# Mutations in a nanobody against dephospho-CoA kinase

The starting design was a 126-residue nanobody (VHH) with no reliably defined position on its target, dephospho-CoA kinase from Clostridia. All structures and binding changes described here were predicted by computer, and none was measured in the lab.

Target sequence: MLKIGLTGGIGSGKSTISEMLSKRGFDIIDADIVAREVLNKYPEIICEIKKNFGETFVDENNKLKRRELGNFIFAVQEKRKKYEEIIMPFIVKDIFYRINQLDEKGKEVCIIDAATLIENNLHKYMDVNILVWVDSLTQFERIKNRDKLPHSEILNRINSQMSLEEKIKFADYTIDNSKSLKDTEEELNITLREIGRNFRGVKCLSNLGTN

Starting design: EVQLVESGGGVVQPGGSLRLSCAASGFTFSEYRMYWYRQAAGIERELIASIYDDINTYYVDSVKGRFTISRDNSENTMYLQMNSLRAEDTGLYYCAKPTPDVEELLKYPGRLVLVWGQGTLVTVSS

Computed backbone of the complex, before any changes:
Amino acid sequence: MLKIGLTGGIGSGKSTISEMLSKRGFDIIDADIVAREVLNKYPEIICEIKKNFGETFVDENNKLKRRELGNFIFAVQEKRKKYEEIIMPFIVKDIFYRINQLDEKGKEVCIIDAATLIENNLHKYMDVNILVWVDSLTQFERIKNRDKLPHSEILNRINSQMSLEEKIKFADYTIDNSKSLKDTEEELNITLREIGRNFRGVKCLSNLGTN
Amino acid sequence: EVQLVESGGGVVQPGGSLRLSCAASGFTFSEYRMYWYRQAAGIERELIASIYDDINTYYVDSVKGRFTISRDNSENTMYLQMNSLRAEDTGLYYCAKPTPDVEELLKYPGRLVLVWGQGTLVTVSS
């Protein structure tokens, strides 16, 4: 099973590439969805939340008060980092469980779609990492149009995460999503062909984009 | 300046073993995935193995179980242990790393753009 990590940054348009891959029949594991689902799948997480943050964030039915916990965690960076340390092993476990299920069905490739692939060290588990790139002007304009925020708030959001320039050294391939959808799709085609050329045991990639 | 220097190539009989080394300098070695490629006469370079860390490795099917890739980040060196060598393993062996140059990556969109060593020759003959 070839594991392809797909990541980007705020305003890069990673979801565009993910949709293109999904429409082509690739199996996609969305790590943000996994992160939400593991809270219901692994009761050990409830125990760790109580241990590290207290019982106030768990109701009488032993379920997380997600809004209250989220407000508490996101107020302090150190608490957010502690939360991520608790949940990340379960996210990794669940991702690999899903990978094994796909492998048992004879699937040759899966896409691990994660906004924080690099920040949470998920990239280290991938065979290939793809970064969805966007130039600084296009990034700014996309966030401005999406969120309707003041200029300084947009810059604060961009600067609060690892930059695309910092992420590029962890990527094996880069897809520039600054131009047209057609240009982006052509770059995806080239990328998939190059992956198939380099990872020759993956037949479903060898037949993509015969040109 | 990035430098990748391969060594350890030579002449060996079928069934023999060789260990290749790639000494790296001019970049933060531990941050990059590293690659071994080989090139037989008249054939394009073939990716045969890659490594990010001691648990994340890739091997092409033709070398799986015979070759072992490893790295020592304290010595800035990547290795390829080649066992049970066959005549078809004869070729020039290159180490490579991804380029960090954003402008170059954008010039060649959707491609794996690599910085290459000079190569080390492996000859498997009786």

Residues are numbered sequentially along each chain, without an antibody numbering scheme. Each candidate was made from the best design so far, called the parent, and compared with it.

## Candidate 1: L112I

Leu112, in the binder's third complementarity-determining loop (CDR3), had no assignable contacts and became isoleucine. According to the structural model, L112I decreased binding to the target. Isoleucine branches closer to the backbone, which may have constrained the loop, but the pose remained too uncertain to tell.

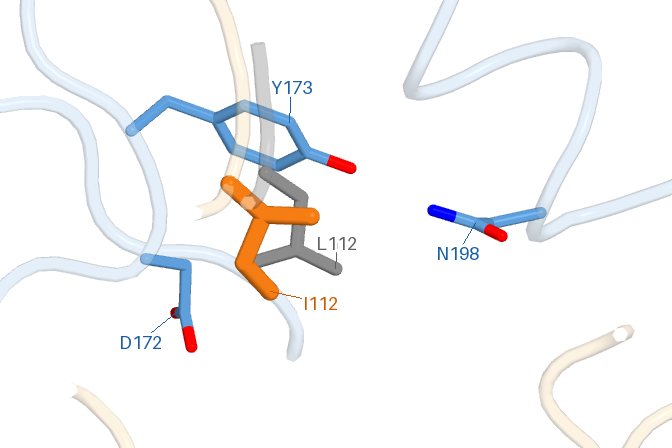
L112I near target Asp172, Tyr173 and Asn198, with the old side chain gray, the new one orange and target residues blue. These views use one predicted model apiece and draw its polar contacts as dashes; the text follows the consensus of the predictions, so the two can differ.

## Candidate 2: Y52L + P98D

The binder's Tyr52 in CDR2 became leucine, and Pro98 in CDR3 became aspartate. Neither had established partners. Predicted binding deteriorated after Y52L + P98D, and no dependable pose emerged. The cost could have come from losing an aromatic ring, exchanging a rigid residue for a charged one, or both.

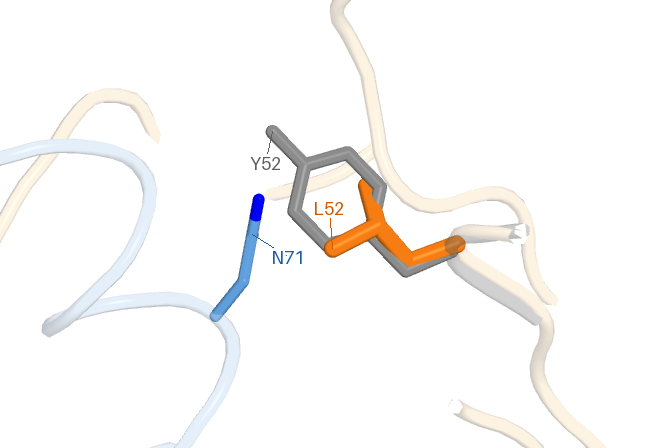
Y52L near target Asn71, with the old binder laid onto the new pose.

## Candidate 3: R33Y + Y35E

In the binder's CDR1, whose contacts were unknown, Arg33 became tyrosine and Tyr35 became glutamate. With R33Y + Y35E in place, the modelled binder appeared to underperform the parent. The pair removed a positive charge and added a negative one, but no reliable contacts were available to explain the result.

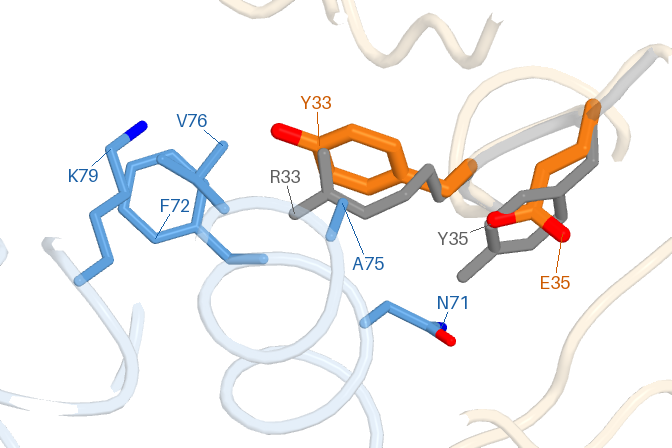
R33Y + Y35E near target Asn71, Phe72 and Lys79, with the old binder laid onto the new pose.

## Candidate 4: Y52F

Phenylalanine replaced the binder's Tyr52, removing only a hydroxyl with no known partner. Against the parent, Y52F was predicted to bind more weakly. The hydroxyl may have mattered in this background, although the binder's placement was too doubtful to show how.

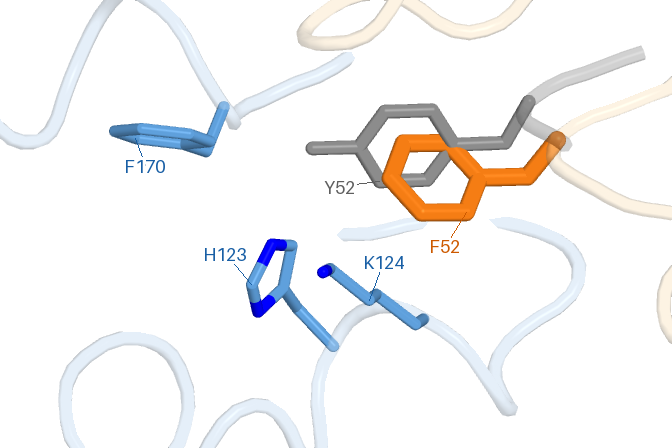
Y52F beside target His123, Lys124 and Phe170.

## Candidate 5: R111M

Arg111 in the binder's CDR3, also without defined contacts, became methionine, which is long and flexible but uncharged. In the presence of R111M, computed binding appeared diminished. The pose stayed unresolved, so a role for the positive charge was only a possibility.

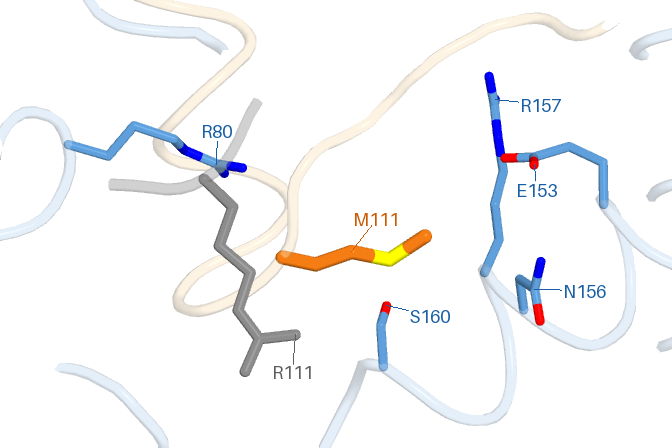
R111M near target Arg80, Glu153 and Arg157, with the old binder laid onto the new pose.

## Candidate 6: Y35G

The binder's Tyr35, whose partners were undetermined, was cut back to glycine. Y35G was predicted to be unfavorable for binding, and the model again could not place the binder securely. Removing the whole side chain may have cost contact surface or loosened the end of CDR1.

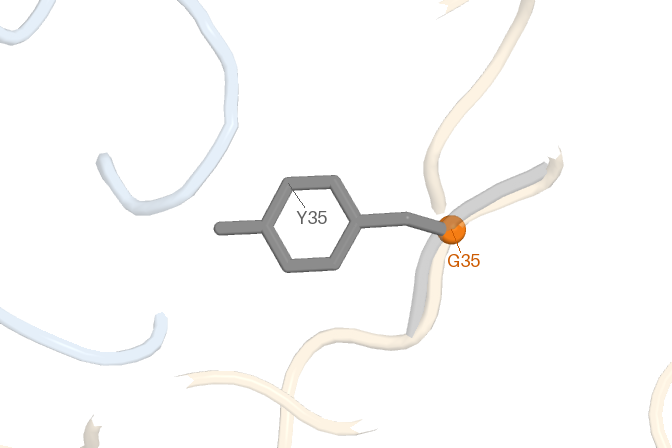
Y35G with the old binder laid onto the new pose and no target residue close enough to draw.

## Candidate 7: L112F

Leu112 in CDR3, still lacking assigned contacts, became the larger, aromatic phenylalanine. According to the structural model, L112F decreased binding. No trustworthy pose explained the loss, but together with L112I it suggested that hydrophobicity alone was not enough at this binder position.

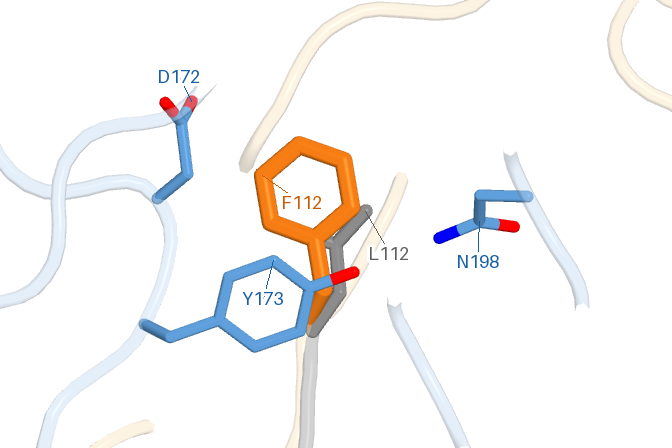
L112F beside target Asp172, Tyr173 and Asn198.

## Candidate 8: E31K + L105W

The binder's Glu31 in CDR1 became lysine, reversing its charge, and Leu105 in CDR3 became a bulky tryptophan. Neither original residue had a known partner. Modelled binding deteriorated after E31K + L105W. The pose remained uncertain, and the effects of charge and bulk could not be separated. The starting design was still the parent.

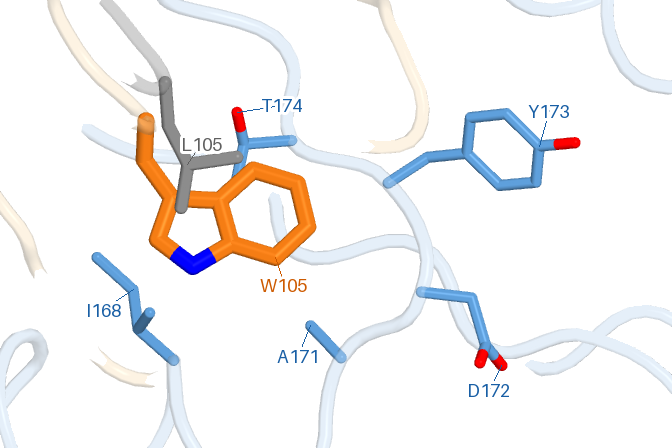
L105W near target Ile168, Ala171 and Thr174.

## Candidate 9: D53P

Asp53 in the binder's CDR2, with no identifiable contacts, became proline. With D53P in place, the binder was predicted to outbind the parent.

The complex now had a defined pose, yet Pro53 made no consistent contact with the target, so the benefit was probably indirect. Proline restricts the backbone and may have held CDR2 in a shape that presented neighbors such as Tyr52 to the target. Removing the aspartate's charge could also have helped. D53P was carried forward.

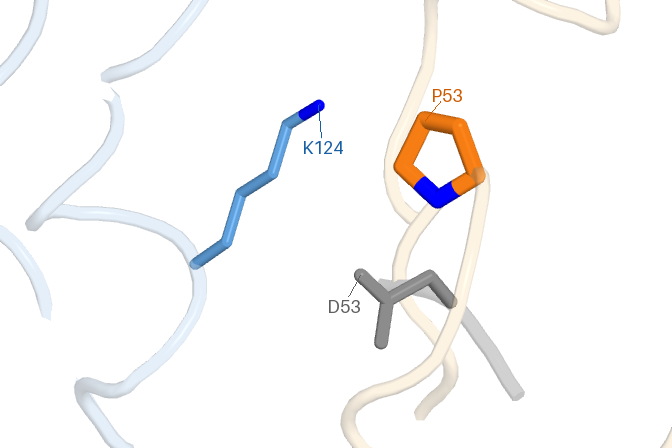
D53P near target Lys124.

## Candidate 10: P100T

Pro100 in the binder's CDR3 had no lasting contact with the target and became threonine. Against the parent, P100T was roughly equivalent in predicted binding.

Thr100 rested against target Lys169, which also gained a salt bridge with binder Glu31 and contact with binder Tyr32. Binder Leu106 reached target Asp176. Meanwhile, binder Tyr52 lost its hydrogen bond to the backbone of target His123 and its contact with target Lys124. These gains and losses may have cancelled. The parent was unchanged.

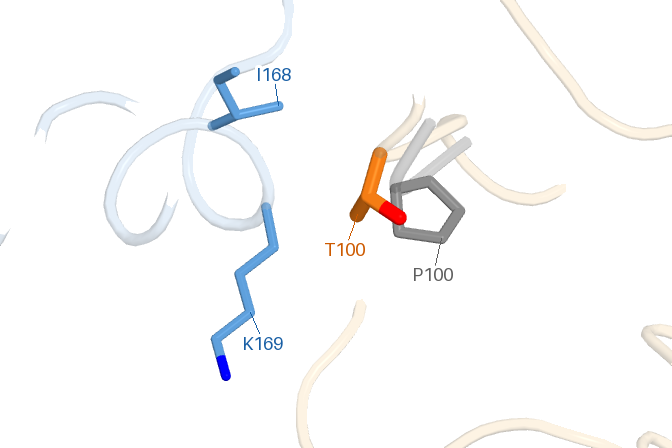
P100T beside target Ile168 and Lys169.

## Candidate 11: Y58R

Tyr58 in the binder's CDR2, which lay against target loop residues Asp127 and Phe199, became arginine. In the presence of Y58R, predicted binding appeared greatly diminished, and the pose lost its definition. Although arginine could in principle pair with Asp127, it was probably a poor substitute for an aromatic ring against Phe199.

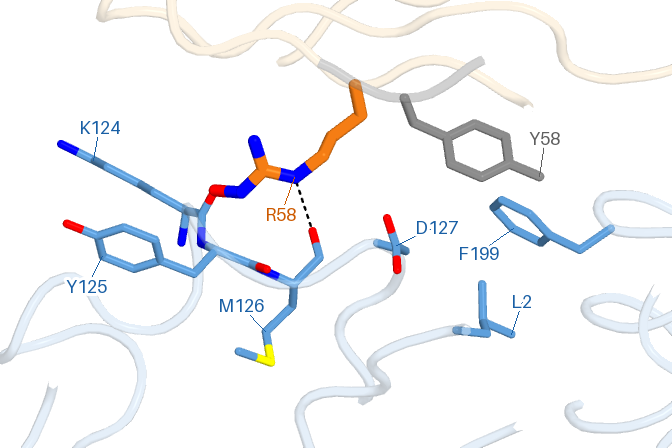
Y58R near target Met126, Asp127 and Phe199.

## Candidate 12: Y58K

Lysine replaced the same binder tyrosine that touched target Asp127 and Phe199. Y58K was computed to be strongly unfavorable for binding, and it left no reliable pose. Both flexible, positive replacements had fared badly, suggesting that this patch needed the ring's flat surface more than a countercharge for the aspartate.

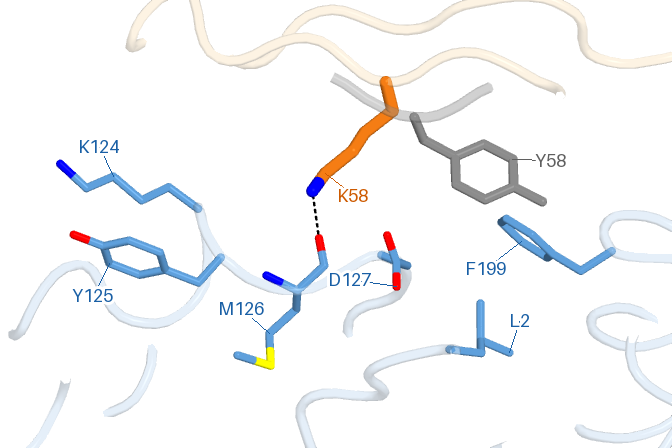
Y58K near target Met126, Asp127 and Phe199.

## Candidate 13: R33S

Arg33 in the binder's CDR1 formed a salt bridge with target Asp172 and a hydrogen bond to the backbone of target Asp127. It was shortened to serine. According to the structural model, R33S sharply decreased binding.

The binder could no longer be placed with confidence. Arginine had linked separate target loops, and serine probably lacked both the reach and the charge to do so. Arg33 was retained.

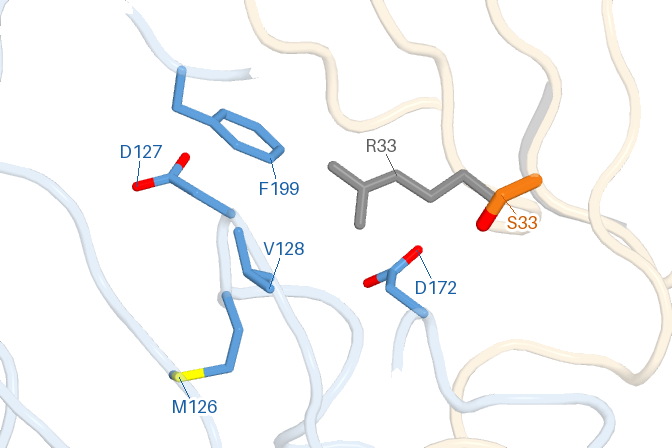
R33S near target Met126, Asp127 and Asp172, with the variant laid onto the parent's pose.

## Candidate 14: Y52R + L112Y

The binder's Tyr52 became arginine and its Leu112 became tyrosine. Tyr52 had lain against target His123 and Lys124, hydrogen bonding to the His123 backbone and to target Asn129. Leu112 had rested on target Asp172 and Tyr173. Predicted binding deteriorated severely after Y52R + L112Y.

No dependable pose remained. Arginine may have been repelled by target Lys124, and tyrosine may have been too large for the leucine's site, but neither mutation was tested alone. Both were discarded.

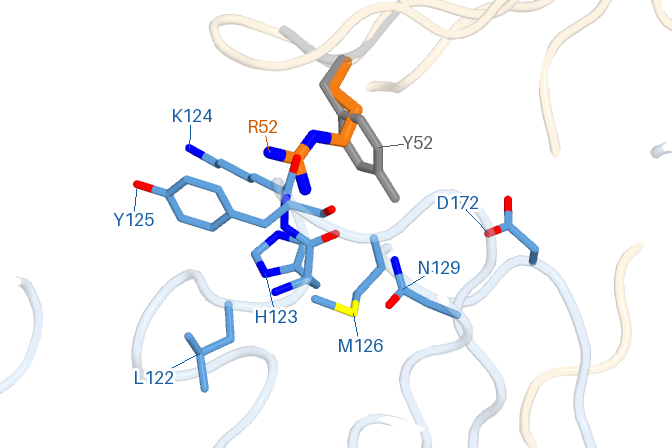
Y52R near target His123, Lys124 and Asn129, with the variant laid onto the parent's pose.

## Candidate 15: P100T + P109S

In the binder's CDR3, Pro100 became threonine and Pro109 became serine. Pro100 had no regular partner, while Pro109 leaned against target Glu187. With P100T + P109S in place, the modelled binder appeared to outbind the parent.

Ser109 hydrogen bonded to Glu187 and to the backbone of target strand residues Thr174 and Asp176. Thr100 touched target Ile168 and Lys169. Binder Glu31 and Tyr32 again engaged Lys169, and binder Arg33 settled against target Asp172.

Since P100T alone had been about neutral, the gain probably depended on P109S, possibly in cooperation with Thr100. Serine offers a hydroxyl and a backbone NH that proline lacks, which suits a site lined by a carboxylate and exposed backbone. Both mutations were carried forward.

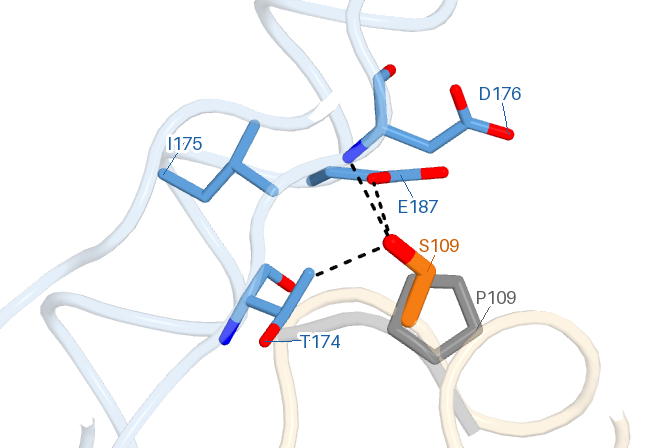
P109S beside target Thr174, Asp176 and Glu187.

## Candidate 16: L105R

Leu105 in the binder's CDR3, which made hydrophobic contact with target Ile168, became arginine. Against the parent, L105R was predicted to bind far more strongly.

Arg105 kept that contact and added hydrogen bonds to target Thr174 and to the backbone of target Ile168 and Ala171. Its aliphatic stem probably stood in for leucine, while its guanidinium group reached carbonyls exposed where a target helix gave way to a loop.

Elsewhere, binder Arg33 gained a hydrogen bond to the target's Met126 backbone and contact with Asp127. Binder Tyr52 exchanged bonds to that same backbone and to target Asn129 for one to His123, and binder Asp54 lost touch with target Lys124. L105R was carried forward.

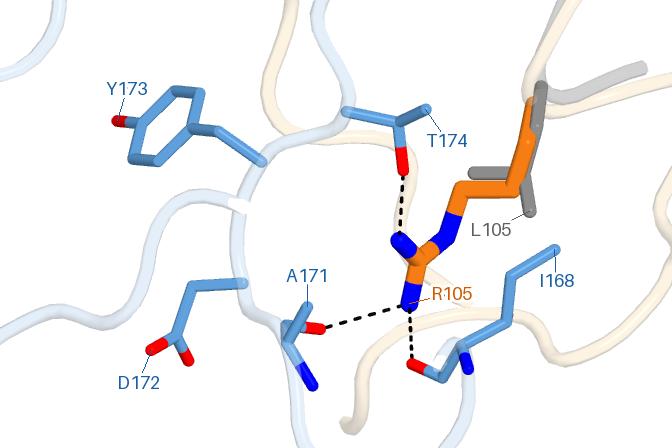
L105R beside target Ile168, Ala171 and Thr174.

## Candidate 17: Y52F

The binder's Tyr52, now lying against target His123 and Lys124 and hydrogen bonding to the histidine, became phenylalanine. In the presence of Y52F, computed binding appeared essentially unaffected.

Phe52 lost the hydrogen bond but kept the ring contacts. The same mutation had set back the starting design, so the hydroxyl may have become dispensable once other contacts supported the pose. The parent kept Tyr52.

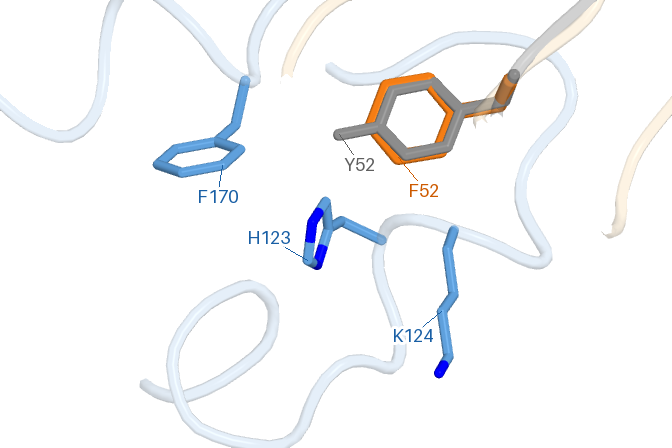
Y52F beside target His123, Lys124 and Phe170.

## Final design: D53P + P100T + L105R + P109S

Candidate 16 was the best design overall, with predicted binding far better than that of the start.

Final sequence: EVQLVESGGGVVQPGGSLRLSCAASGFTFSEYRMYWYRQAAGIERELIASIYPDINTYYVDSVKGRFTISRDNSENTMYLQMNSLRAEDTGLYYCAKPTTDVEERLKYSGRLVLVWGQGTLVTVSS

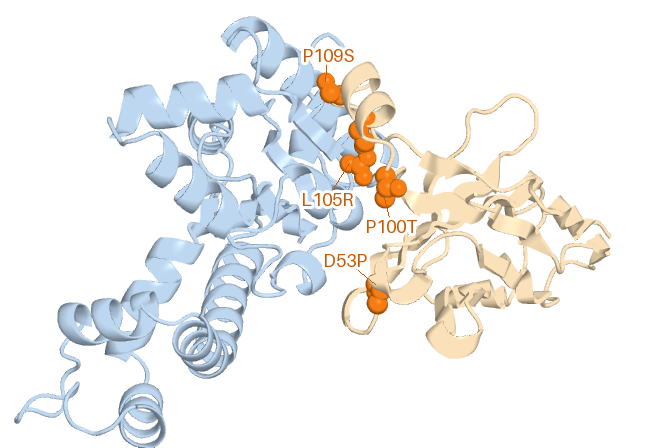
The whole final complex, with the target pale blue, the binder pale orange and the side chains that differ from the start as orange spheres.

## What this target wants from a binder

The predictions favored long hydrogen-bond donors that reached exposed target backbone. Binder Arg33 bonded to Met126 and Asp127 while pairing with Asp172, and binder Arg105 bonded to Ile168 and Ala171. They also favored proline at binder position 53, probably for loop shape, and a small polar serine at 109 facing target Glu187, accompanied by Thr100.

Around these, the favored binder had a tyrosine at 58 against target Phe199, an aromatic ring at 52 against target His123 and Lys124, and leucine at 112 against target Tyr173. Salt bridges joined binder Glu31 to target Lys169 and binder Arg111 to target Glu194, while binder Tyr35 hydrogen bonded to target Asp172. The binder's hydrophobic Val102 and Leu106 covered target Trp133, although neither was varied.

The predictions argued against positive residues at binder position 58, truncation at 33 or 35, methionine at 111, and isoleucine or phenylalanine at 112. They tolerated loss of the Tyr52 hydroxyl only when the rest of the interface was well established.